# Fitting a nanobody to a bacterial STAS domain

A protein surface that mixes oily and polar side chains poses a chemical problem: a binder has to cover the nonpolar groups without stranding the polar ones, which give up their water when buried. Our target, a bacterial STAS domain-containing protein, offers such a site across its helices and neighboring loops. The structures here are modeled, so every effect on binding is a prediction rather than a measurement.

The target sequence is: MSHIERKDGVVTMKPGVDIVASQCVGLKKEFLEIINSGEKKISIDLSETEMIDSSGIGLLISIRNSLANNGGGEIELIHLSDDLRQLFKVMRLDNHFTIR

The starting nanobody is: QVQLQESGGGLVQAGGSLRLSCAASGNLSGVILMGWYRQAPGKERELVAGILDSDFTLYADSVKGRFTISRDNAKNTVYLQMNSLKPEDTAVYYCAVLQRGEPHPGSVTVYWGQGTQVTVSS

Computed backbone of the complex, before any changes:
Amino acid sequence: MSHIERKDGVVTMKPGVDIVASQCVGLKKEFLEIINSGEKKISIDLSETEMIDSSGIGLLISIRNSLANNGGGEIELIHLSDDLRQLFKVMRLDNHFTIR
Amino acid sequence: QVQLQESGGGLVQAGGSLRLSCAASGNLSGVILMGWYRQAPGKERELVAGILDSDFTLYADSVKGRFTISRDNAKNTVYLQMNSLKPEDTAVYYCAVLQRGEPHPGSVTVYWGQGTQVTVSS
Repeated sequence: MSHIERKDGVVTMKPGVDIVASQCVGLKKEFLEIINSGEKKISIDLSETEMIDSSGIGLLISIRNSLANNGGGEIELIHLSDDLRQLFKVMRLDNHFTIR
Repeated sequence: QVQLQESGGGLVQAGGSLRLSCAASGNLSGVILMGWYRQAPGKERELVAGILDSDFTLYADSVKGRFTISRDNAKNTVYLQMNSLKPEDTAVYYCAVLQRGEPHPGSVTVYWGQGTQVTVSS
């Protein structure tokens, strides 16, 4: 389901599910463990994520803020669907995340 | 299908305060975010502050600690309290409502207010 890969100082985390309210508690714990372990560069692979609801958006911003407070860089988002790319563009969240 | 009524704005000296309000009406099903964007001459429209339907708030880094967004759900109204205003806050401020369409996941419609000028003199 979720998958974590560490390579070249970057942690790539793939949720493998939609980032919606029912998933946010578990996902938050996984991301905080990564941040608390001292990782400074996080990439989120959204290849199996079709939906991000308002709770999911809040989670991603909270994680970005936590990483920044821990001396890390910006969070990278990769493999977004066209729908998710449009959502982030409209909300201007591309100013808060590096979108590849 | 969403109507926005903005108020507030105007001219204020640096260090001053203003409060913007935006009342939304119409079909508000599926609203993800209500908030404020701004656009200075020659610049892109940028998010200033938003409040999600989960009550999570987000702010541009440039206004964090000075601006506060709040919501009155009974009136479907959001407020932007702008304190410690600086000349660089001068812009047209637009209320926005982002609404997710039912038929298409990730599909979003943005409704914009007409905009209100905020001018901060030095």

Numbering runs sequentially along each chain, without an antibody numbering scheme. Mutations always refer to the binder, and each mutant is built on, and compared with, the best design so far.

At the start, the binder's Leu33, Leu98, Val108 and Val110 together cover target Leu87, Val90 and Met91. Its second binding loop, CDR2, lies against target Ser54, Ile57, Gly58 and Ile61, while Arg100 in CDR3 reaches target Met51 and Ile52.

## CDR1 and the neighboring CDR2 surface

With p.Leu58Gln, the binder is predicted to grip the target worse. Leu58, in CDR2, only grazes target Ile61, yet with glutamine the complex no longer models reliably. A polar amide may be unwelcome beside this oily surface, but there are no trustworthy contacts to test that idea. Leucine stays.

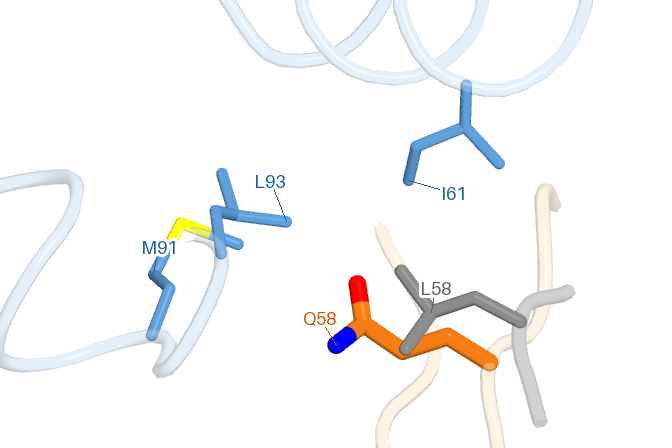
The site of p.Leu58Gln, with the old side chain in gray, the new one in orange, and target Ile61, Met91 and Leu93 in blue. Each close-up shows one of several predicted models, with close polar atoms joined by dashes; only those that persist from model to model count as bonds in the text.

As for p.Leu28Ile, the binder ends up with about the same predicted affinity. Neither isomer at this CDR1 position holds a lasting contact with the target. Binder Pro105 settles against target Met51 to no evident benefit, and the mutation is not kept.

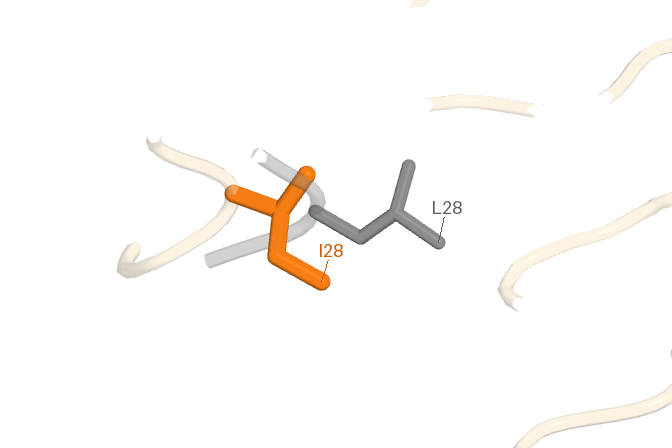
The site of p.Leu28Ile, with no target residue near enough to draw.

The predicted effect of p.Leu33Tyr is that binding gets stronger. Both side chains rest on target Met91 from CDR1, but an aromatic ring offers methionine's sulfur and methyl group a broad face, which may explain the gain. Binder Leu52 now also reaches Met91, and binder Ser107 hydrogen-bonds to target Asp83. This becomes the best design so far.

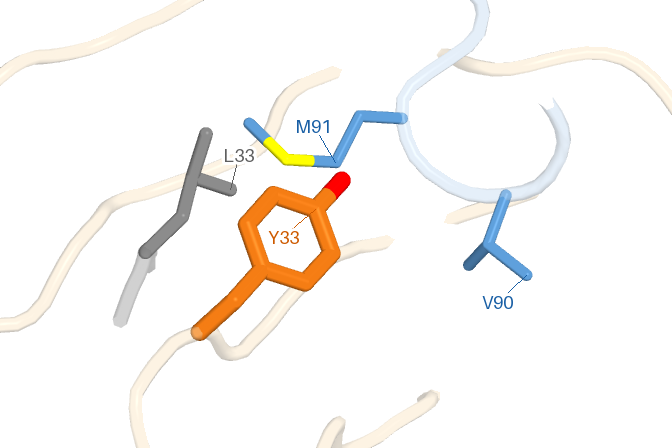
The p.Leu33Tyr mutation beside target Val90 and Met91.

The interaction made by the p.Val31Ile mutant is expected to keep the strength of the best design so far. Neither residue steadily engages the target from this part of CDR1, so the extra carbon presumably has nothing to cover. Valine remains.

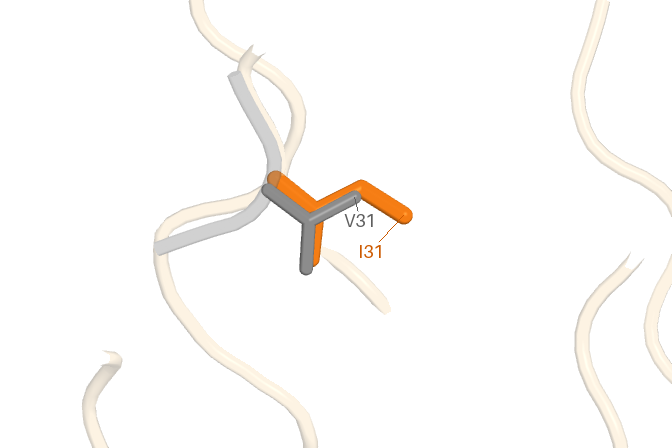
The site of p.Val31Ile, with no target residue within drawing range.

Summed up briefly, the prediction for p.Ile32Phe is far better. In CDR1, isoleucine merely brushes target Ser54 and Leu87, whereas phenylalanine sits firmly against Leu87, probably because its ring spans a gap. Binder Leu98 joins it there, and a hydrogen bond to target Asp83 now comes from the backbone of binder Val108 instead of Ser107. Phe32 is carried forward with Tyr33.

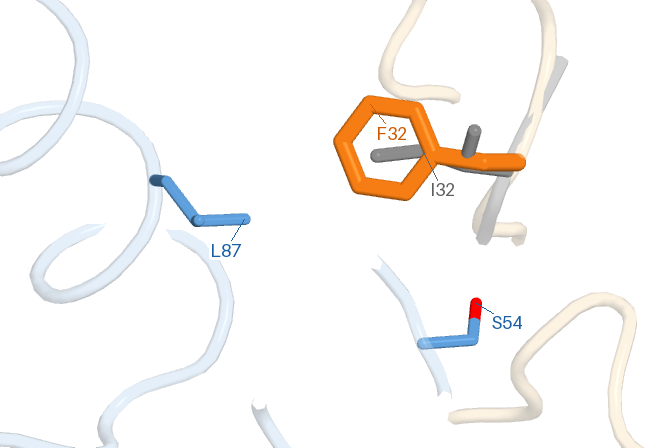
The p.Ile32Phe mutation beside target Ser54 and Leu87.

The modeled interface after p.Tyr33Arg + p.Leu52Glu + p.Leu58Asp is much less stable. All three original side chains lie against target Met91, with Leu52 also covering target Ser54 and Ile57. The mutant has no dependable docked arrangement. Burying charges against a nonpolar patch is plausibly too costly, though no single mutation can be blamed. All three are discarded.

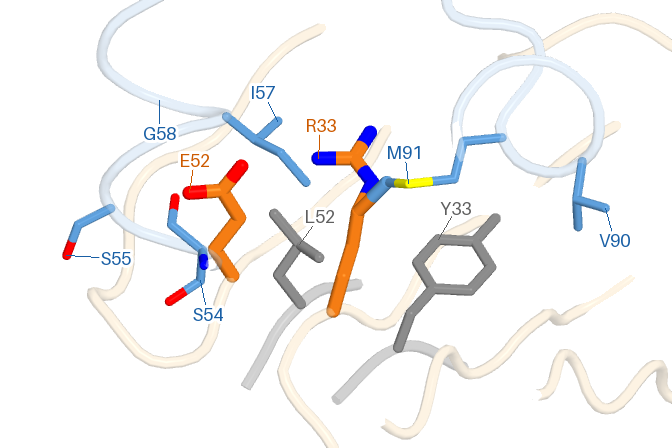
The p.Leu52Glu and p.Tyr33Arg mutations near target Ser54, Ile57, Val90 and Met91.

## CDR3 and the rim of the site

With p.Glu102Ser, the modeled grip on the target is about the same. Neither side chain at this CDR3 position makes a persistent target contact, which probably explains why losing the charge matters so little. Glutamate stays.

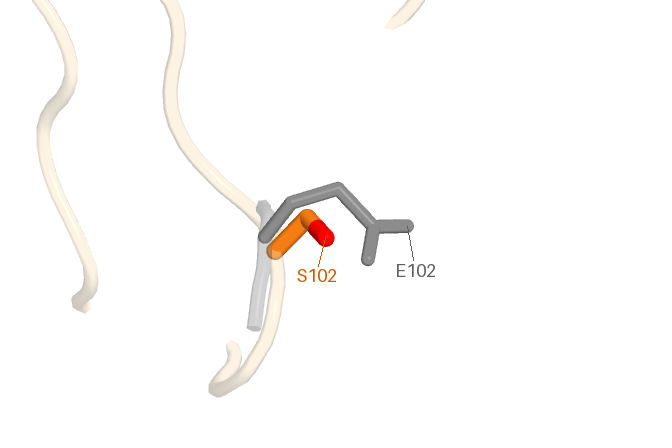
The site of p.Glu102Ser, with no target residue close enough to show.

As for p.Val31Ile, now tested next to Phe32, the binder is again expected to bind about as well as before. Position 31 still finds no steady partner on the target, and valine is retained.

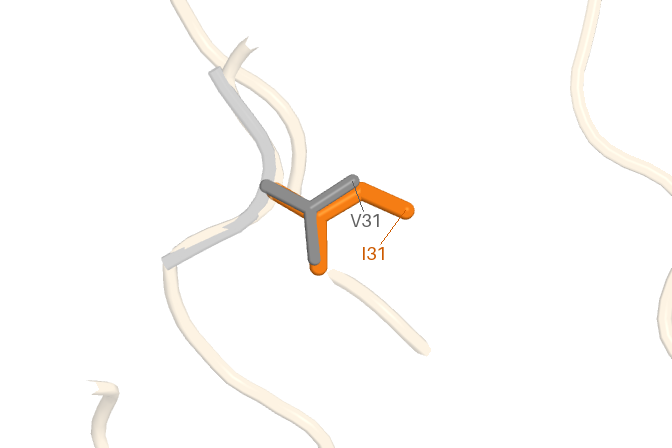
The p.Val31Ile position, with no target residue in range.

The predicted effect of p.Ser107Gly is that binding gets weaker. Serine and glycine both just skim target Asp83, but the mutant loses the contact between binder Leu98 and target Leu87. Glycine may let CDR3 shift in this design, an indirect and uncertain explanation. Serine is kept.

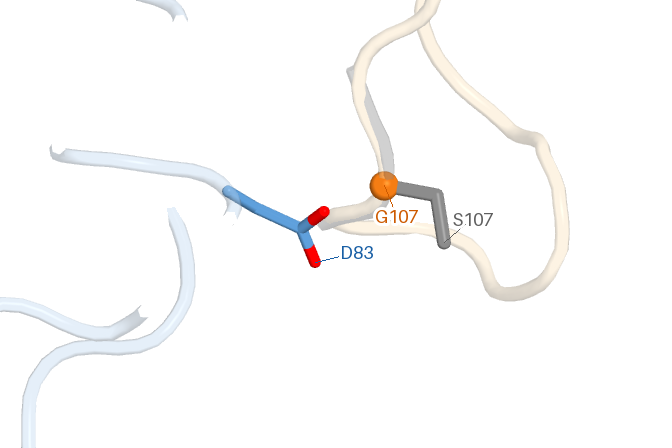
The p.Ser107Gly mutation beside target Asp83.

The interaction made by the p.Arg100Tyr + p.Gly101Ser + p.Ser107Ala mutant is predicted to lose a great deal of strength. Tyrosine preserves arginine's contact with target Met51 and its hydrogen bond to the backbone of target Ile52, and also reaches target Asp53 and Leu87. Position 101 stays out of contact, position 107 still skims target Asp83, and binder Val110 picks up target Gln86. These contacts do not explain the loss, a reminder that touching more need not help. The set is dropped.

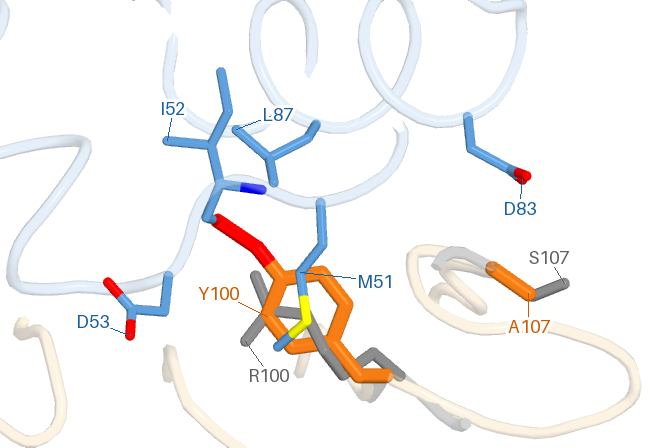
The p.Arg100Tyr and p.Ser107Ala mutations near target Met51, Ile52, Asp53, Asp83 and Leu87.

## CDR2 and the helix at target Ser54

In a word, the forecast for p.Leu52Pro is worse. Leucine bridges target Ser54, Ile57 and Met91, while proline hardly reaches Ser54 and Met91 and lets go of Ile57. Binder Phe56 also leaves target Ile61, although binder Val108 gains target Leu87. Proline's short, backbone-constraining ring seems a poor fit for the space, and leucine stays.

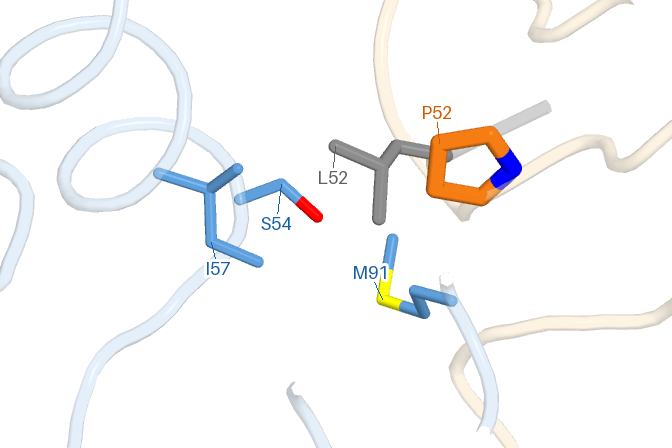
The p.Leu52Pro mutation beside target Ser54, Ile57 and Met91.

The modeled interface after p.Ser54Asn + p.Phe56Leu + p.Thr109Ile is plausibly more stable. The binder's serine only glances off target Ser54, whereas the longer asparagine rests against it and hydrogen-bonds to its backbone. Leu56 covers target Ile57 where phenylalanine covered Ile61, and position 109 in CDR3 has no steady contact before or after. The gain comes even though binder Leu98 loses target Leu87 and binder Val108 loses target Asp83. Credit cannot be divided here, and all three mutations enter the best design so far.

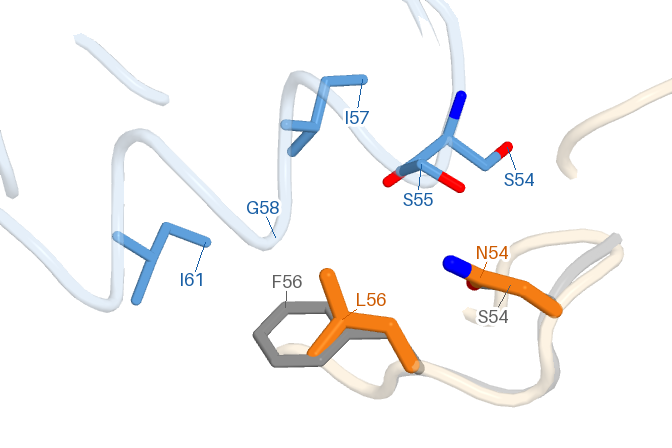
The p.Phe56Leu and p.Ser54Asn mutations near target Ser54, Ile57, Gly58 and Ile61.

With p.Asn54Gly, the binder is computed to hold the target less tightly. Removing the side chain removes both the packing and the hydrogen bond at target Ser54. Binder Leu52 also slips off target Ile57, while binder Val110 gains target Gln86. This suggests that asparagine contributes, although it does not show how much of the preceding gain was its own. Asn54 is retained.

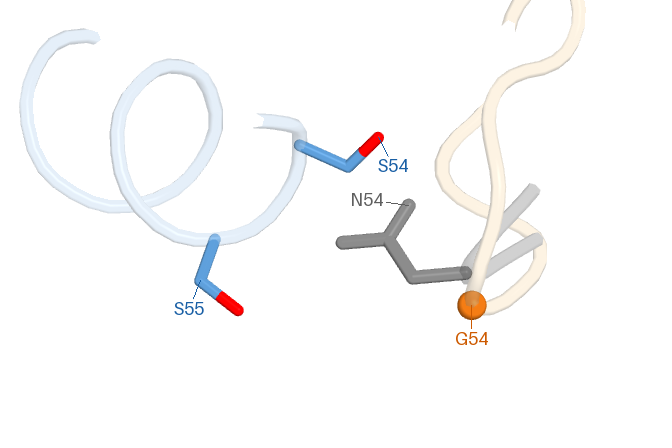
The p.Asn54Gly mutation beside target Ser54 and Ser55.

## The loop edges and the surface around target Met91

As for p.Ser107Gly on this newer background, predicted binding ends up about where it was. Position 107 still only skims target Asp83, and binder Leu58 gains target Leu93. The Leu98 contact with target Leu87, which this mutation disrupted earlier, is already absent, perhaps explaining the different outcome. Serine stays.

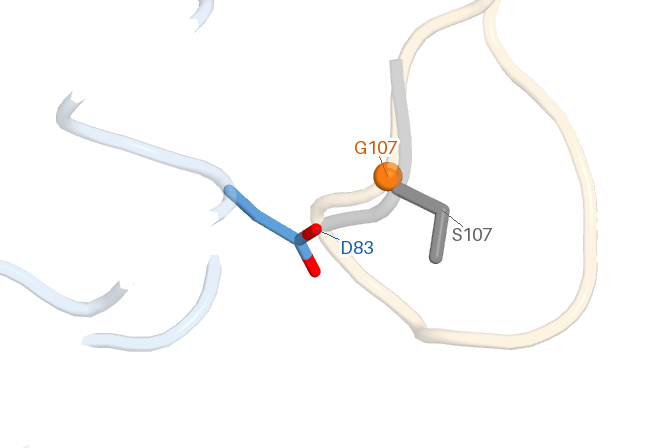
The p.Ser107Gly position next to target Asp83.

The expected effect of p.Asp55Gly is that binding gets neither stronger nor weaker. This CDR2 position has no stable target contact with either residue. Binder Leu56 and Leu58 lose target Ile57 and Met91, respectively, while binder Ser107 hydrogen-bonds to target Asp83. The shifts may offset one another, and aspartate remains.

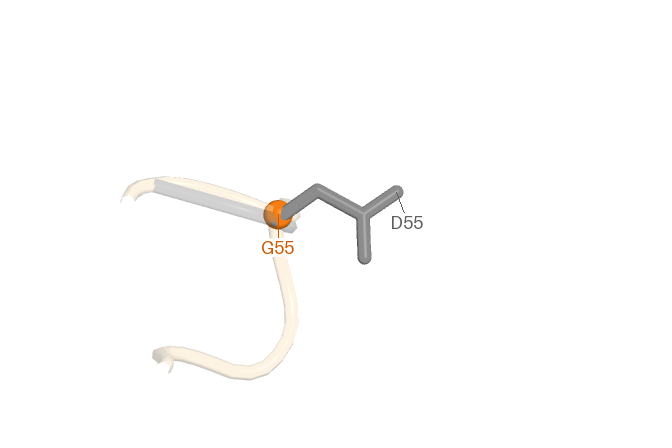
The site of p.Asp55Gly, with no target residue near enough to appear.

The interaction made by the p.Leu52Phe + p.Asn54Leu + p.Ser107Asp mutant is expected to be far weaker, and no credible binding mode emerges. The mutations enlarge the side chain between target Ser54, Ile57 and Met91, remove the amide that bonds to target Ser54, and put a negative charge near target Asp83. Any of these could hurt, and none is kept.

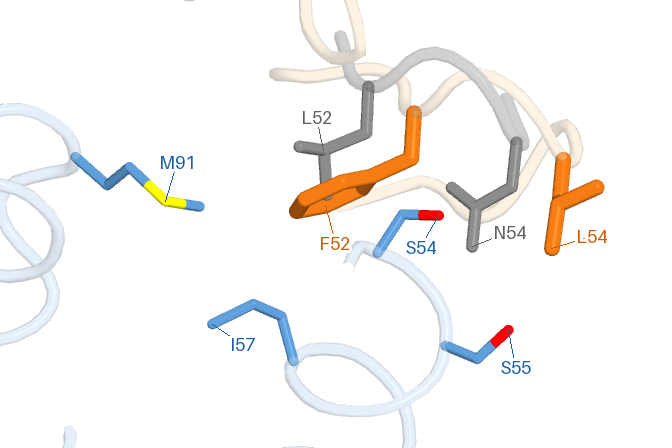
The p.Leu52Phe and p.Asn54Leu mutations near target Ser54, Ser55, Ile57 and Met91.

The short verdict on p.Leu52Phe + p.Asp53Asn + p.Pro105Val is much worse predicted binding. Phenylalanine keeps leucine's partners, and Asn53 keeps aspartate's hydrogen bond to target Ser54. Val105 rests on target Met51, where proline only brushed Glu50 and Met51. Binder Asn54, however, loses its hydrogen bond to the target backbone. That may contribute, but the cause cannot be pinned on one mutation, and the set is rejected.

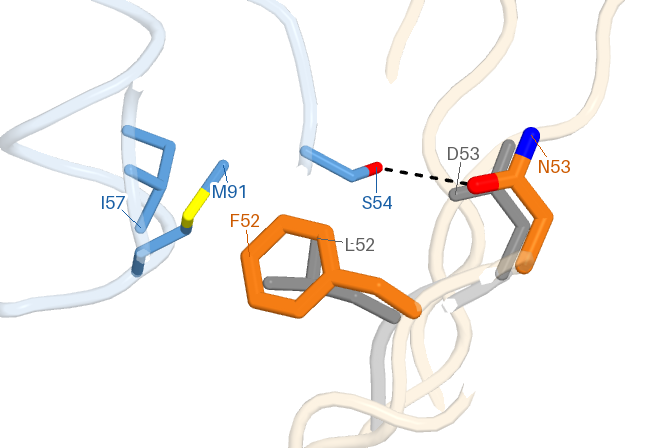
The p.Leu52Phe and p.Asp53Asn mutations near target Ser54, Ile57 and Met91.

The interface after p.Tyr33Glu is predicted to be less stable. Glutamate scarcely reaches target Met91, where tyrosine lay firmly, and binder Leu58 loses Met91 too. Binder Phe32 spreads onto target Asp53, Ser54 and Met91 without making up the difference. A carboxylate is probably a poor substitute for a ring against methionine, so Tyr33 stays.

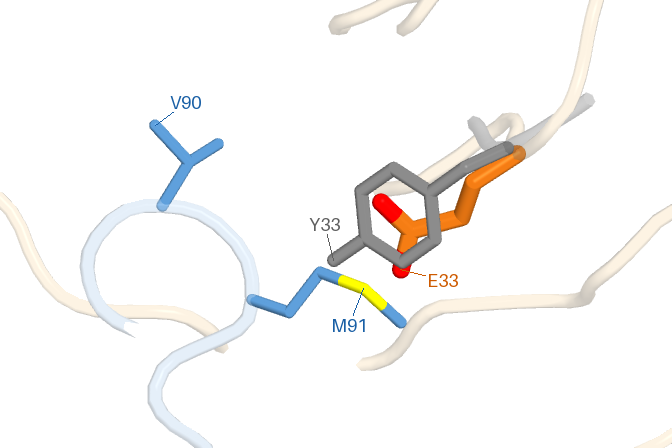
The p.Tyr33Glu mutation beside target Val90 and Met91.

With p.Leu52Phe alone, the modeled grip is worse. The ring meets target Ser54, Ile57 and Met91 just as leucine does, but binder Leu58 loses Met91, while binder Ser107 gains a hydrogen bond to target Asp83. The extra bulk may crowd its neighbors. Since proline also fares poorly here, leucine's size and shape seem the best match of those tried, and it stays.

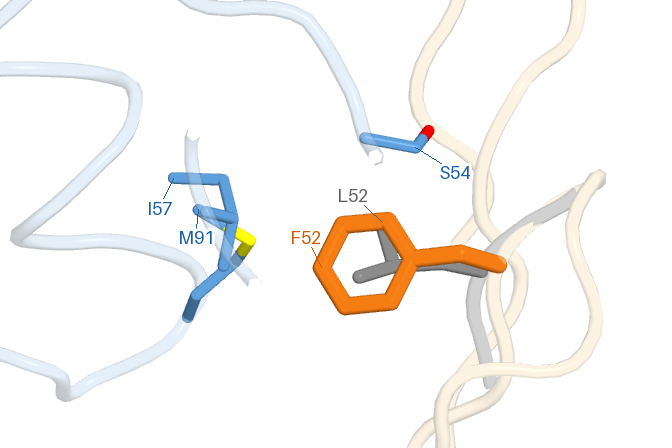
The p.Leu52Phe mutation beside target Ser54, Ile57 and Met91.

## The whole interface

The best design overall carries p.Ile32Phe + p.Leu33Tyr + p.Ser54Asn + p.Phe56Leu + p.Thr109Ile. It is predicted to bind far better than the starting nanobody, with a confidently modeled interface.

Its sequence is: QVQLQESGGGLVQAGGSLRLSCAASGNLSGVFYMGWYRQAPGKERELVAGILDNDLTLYADSVKGRFTISRDNAKNTVYLQMNSLKPEDTAVYYCAVLQRGEPHPGSVIVYWGQGTQVTVSS

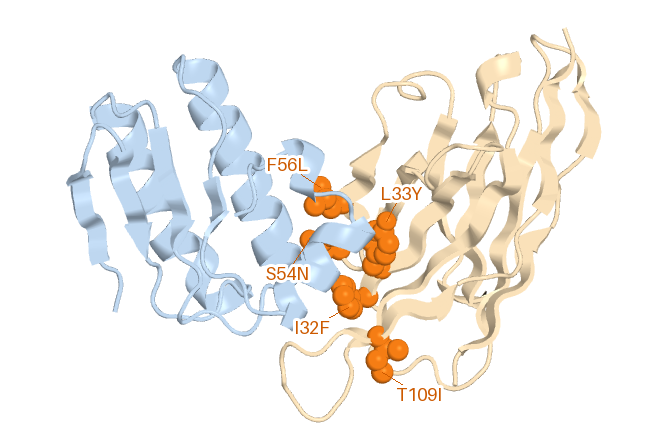
The final complex, with the target in pale blue, the binder in pale orange, and side chains that differ from the start as orange spheres.

The predictions favor a binder that covers target Leu87, Val90 and Met91 with nonpolar surface. Aromatic rings suit binder positions 32 and 33, against Leu87 and Met91 respectively, and leucines at binder positions 52, 58 and 98 surround Met91. Binder Tyr37 and Val110 meet target Val90, and binder Leu52 and Leu56 meet target Ile57, though the benefit of Leu56 is not isolated.

Polar groups appear useful where they have a partner: binder Asp53 and Asn54 at target Ser54, and binder Arg100 at the backbone of target Ile52. Of these, only Asn54 is tested alone. The mutations tried at binder positions 28, 31, 55 and 102, which lack steady target contacts, make little predicted difference. The models argue against charge facing target Met91, glutamine at binder position 58, proline or phenylalanine at binder position 52, and stripping the side chain from binder position 54.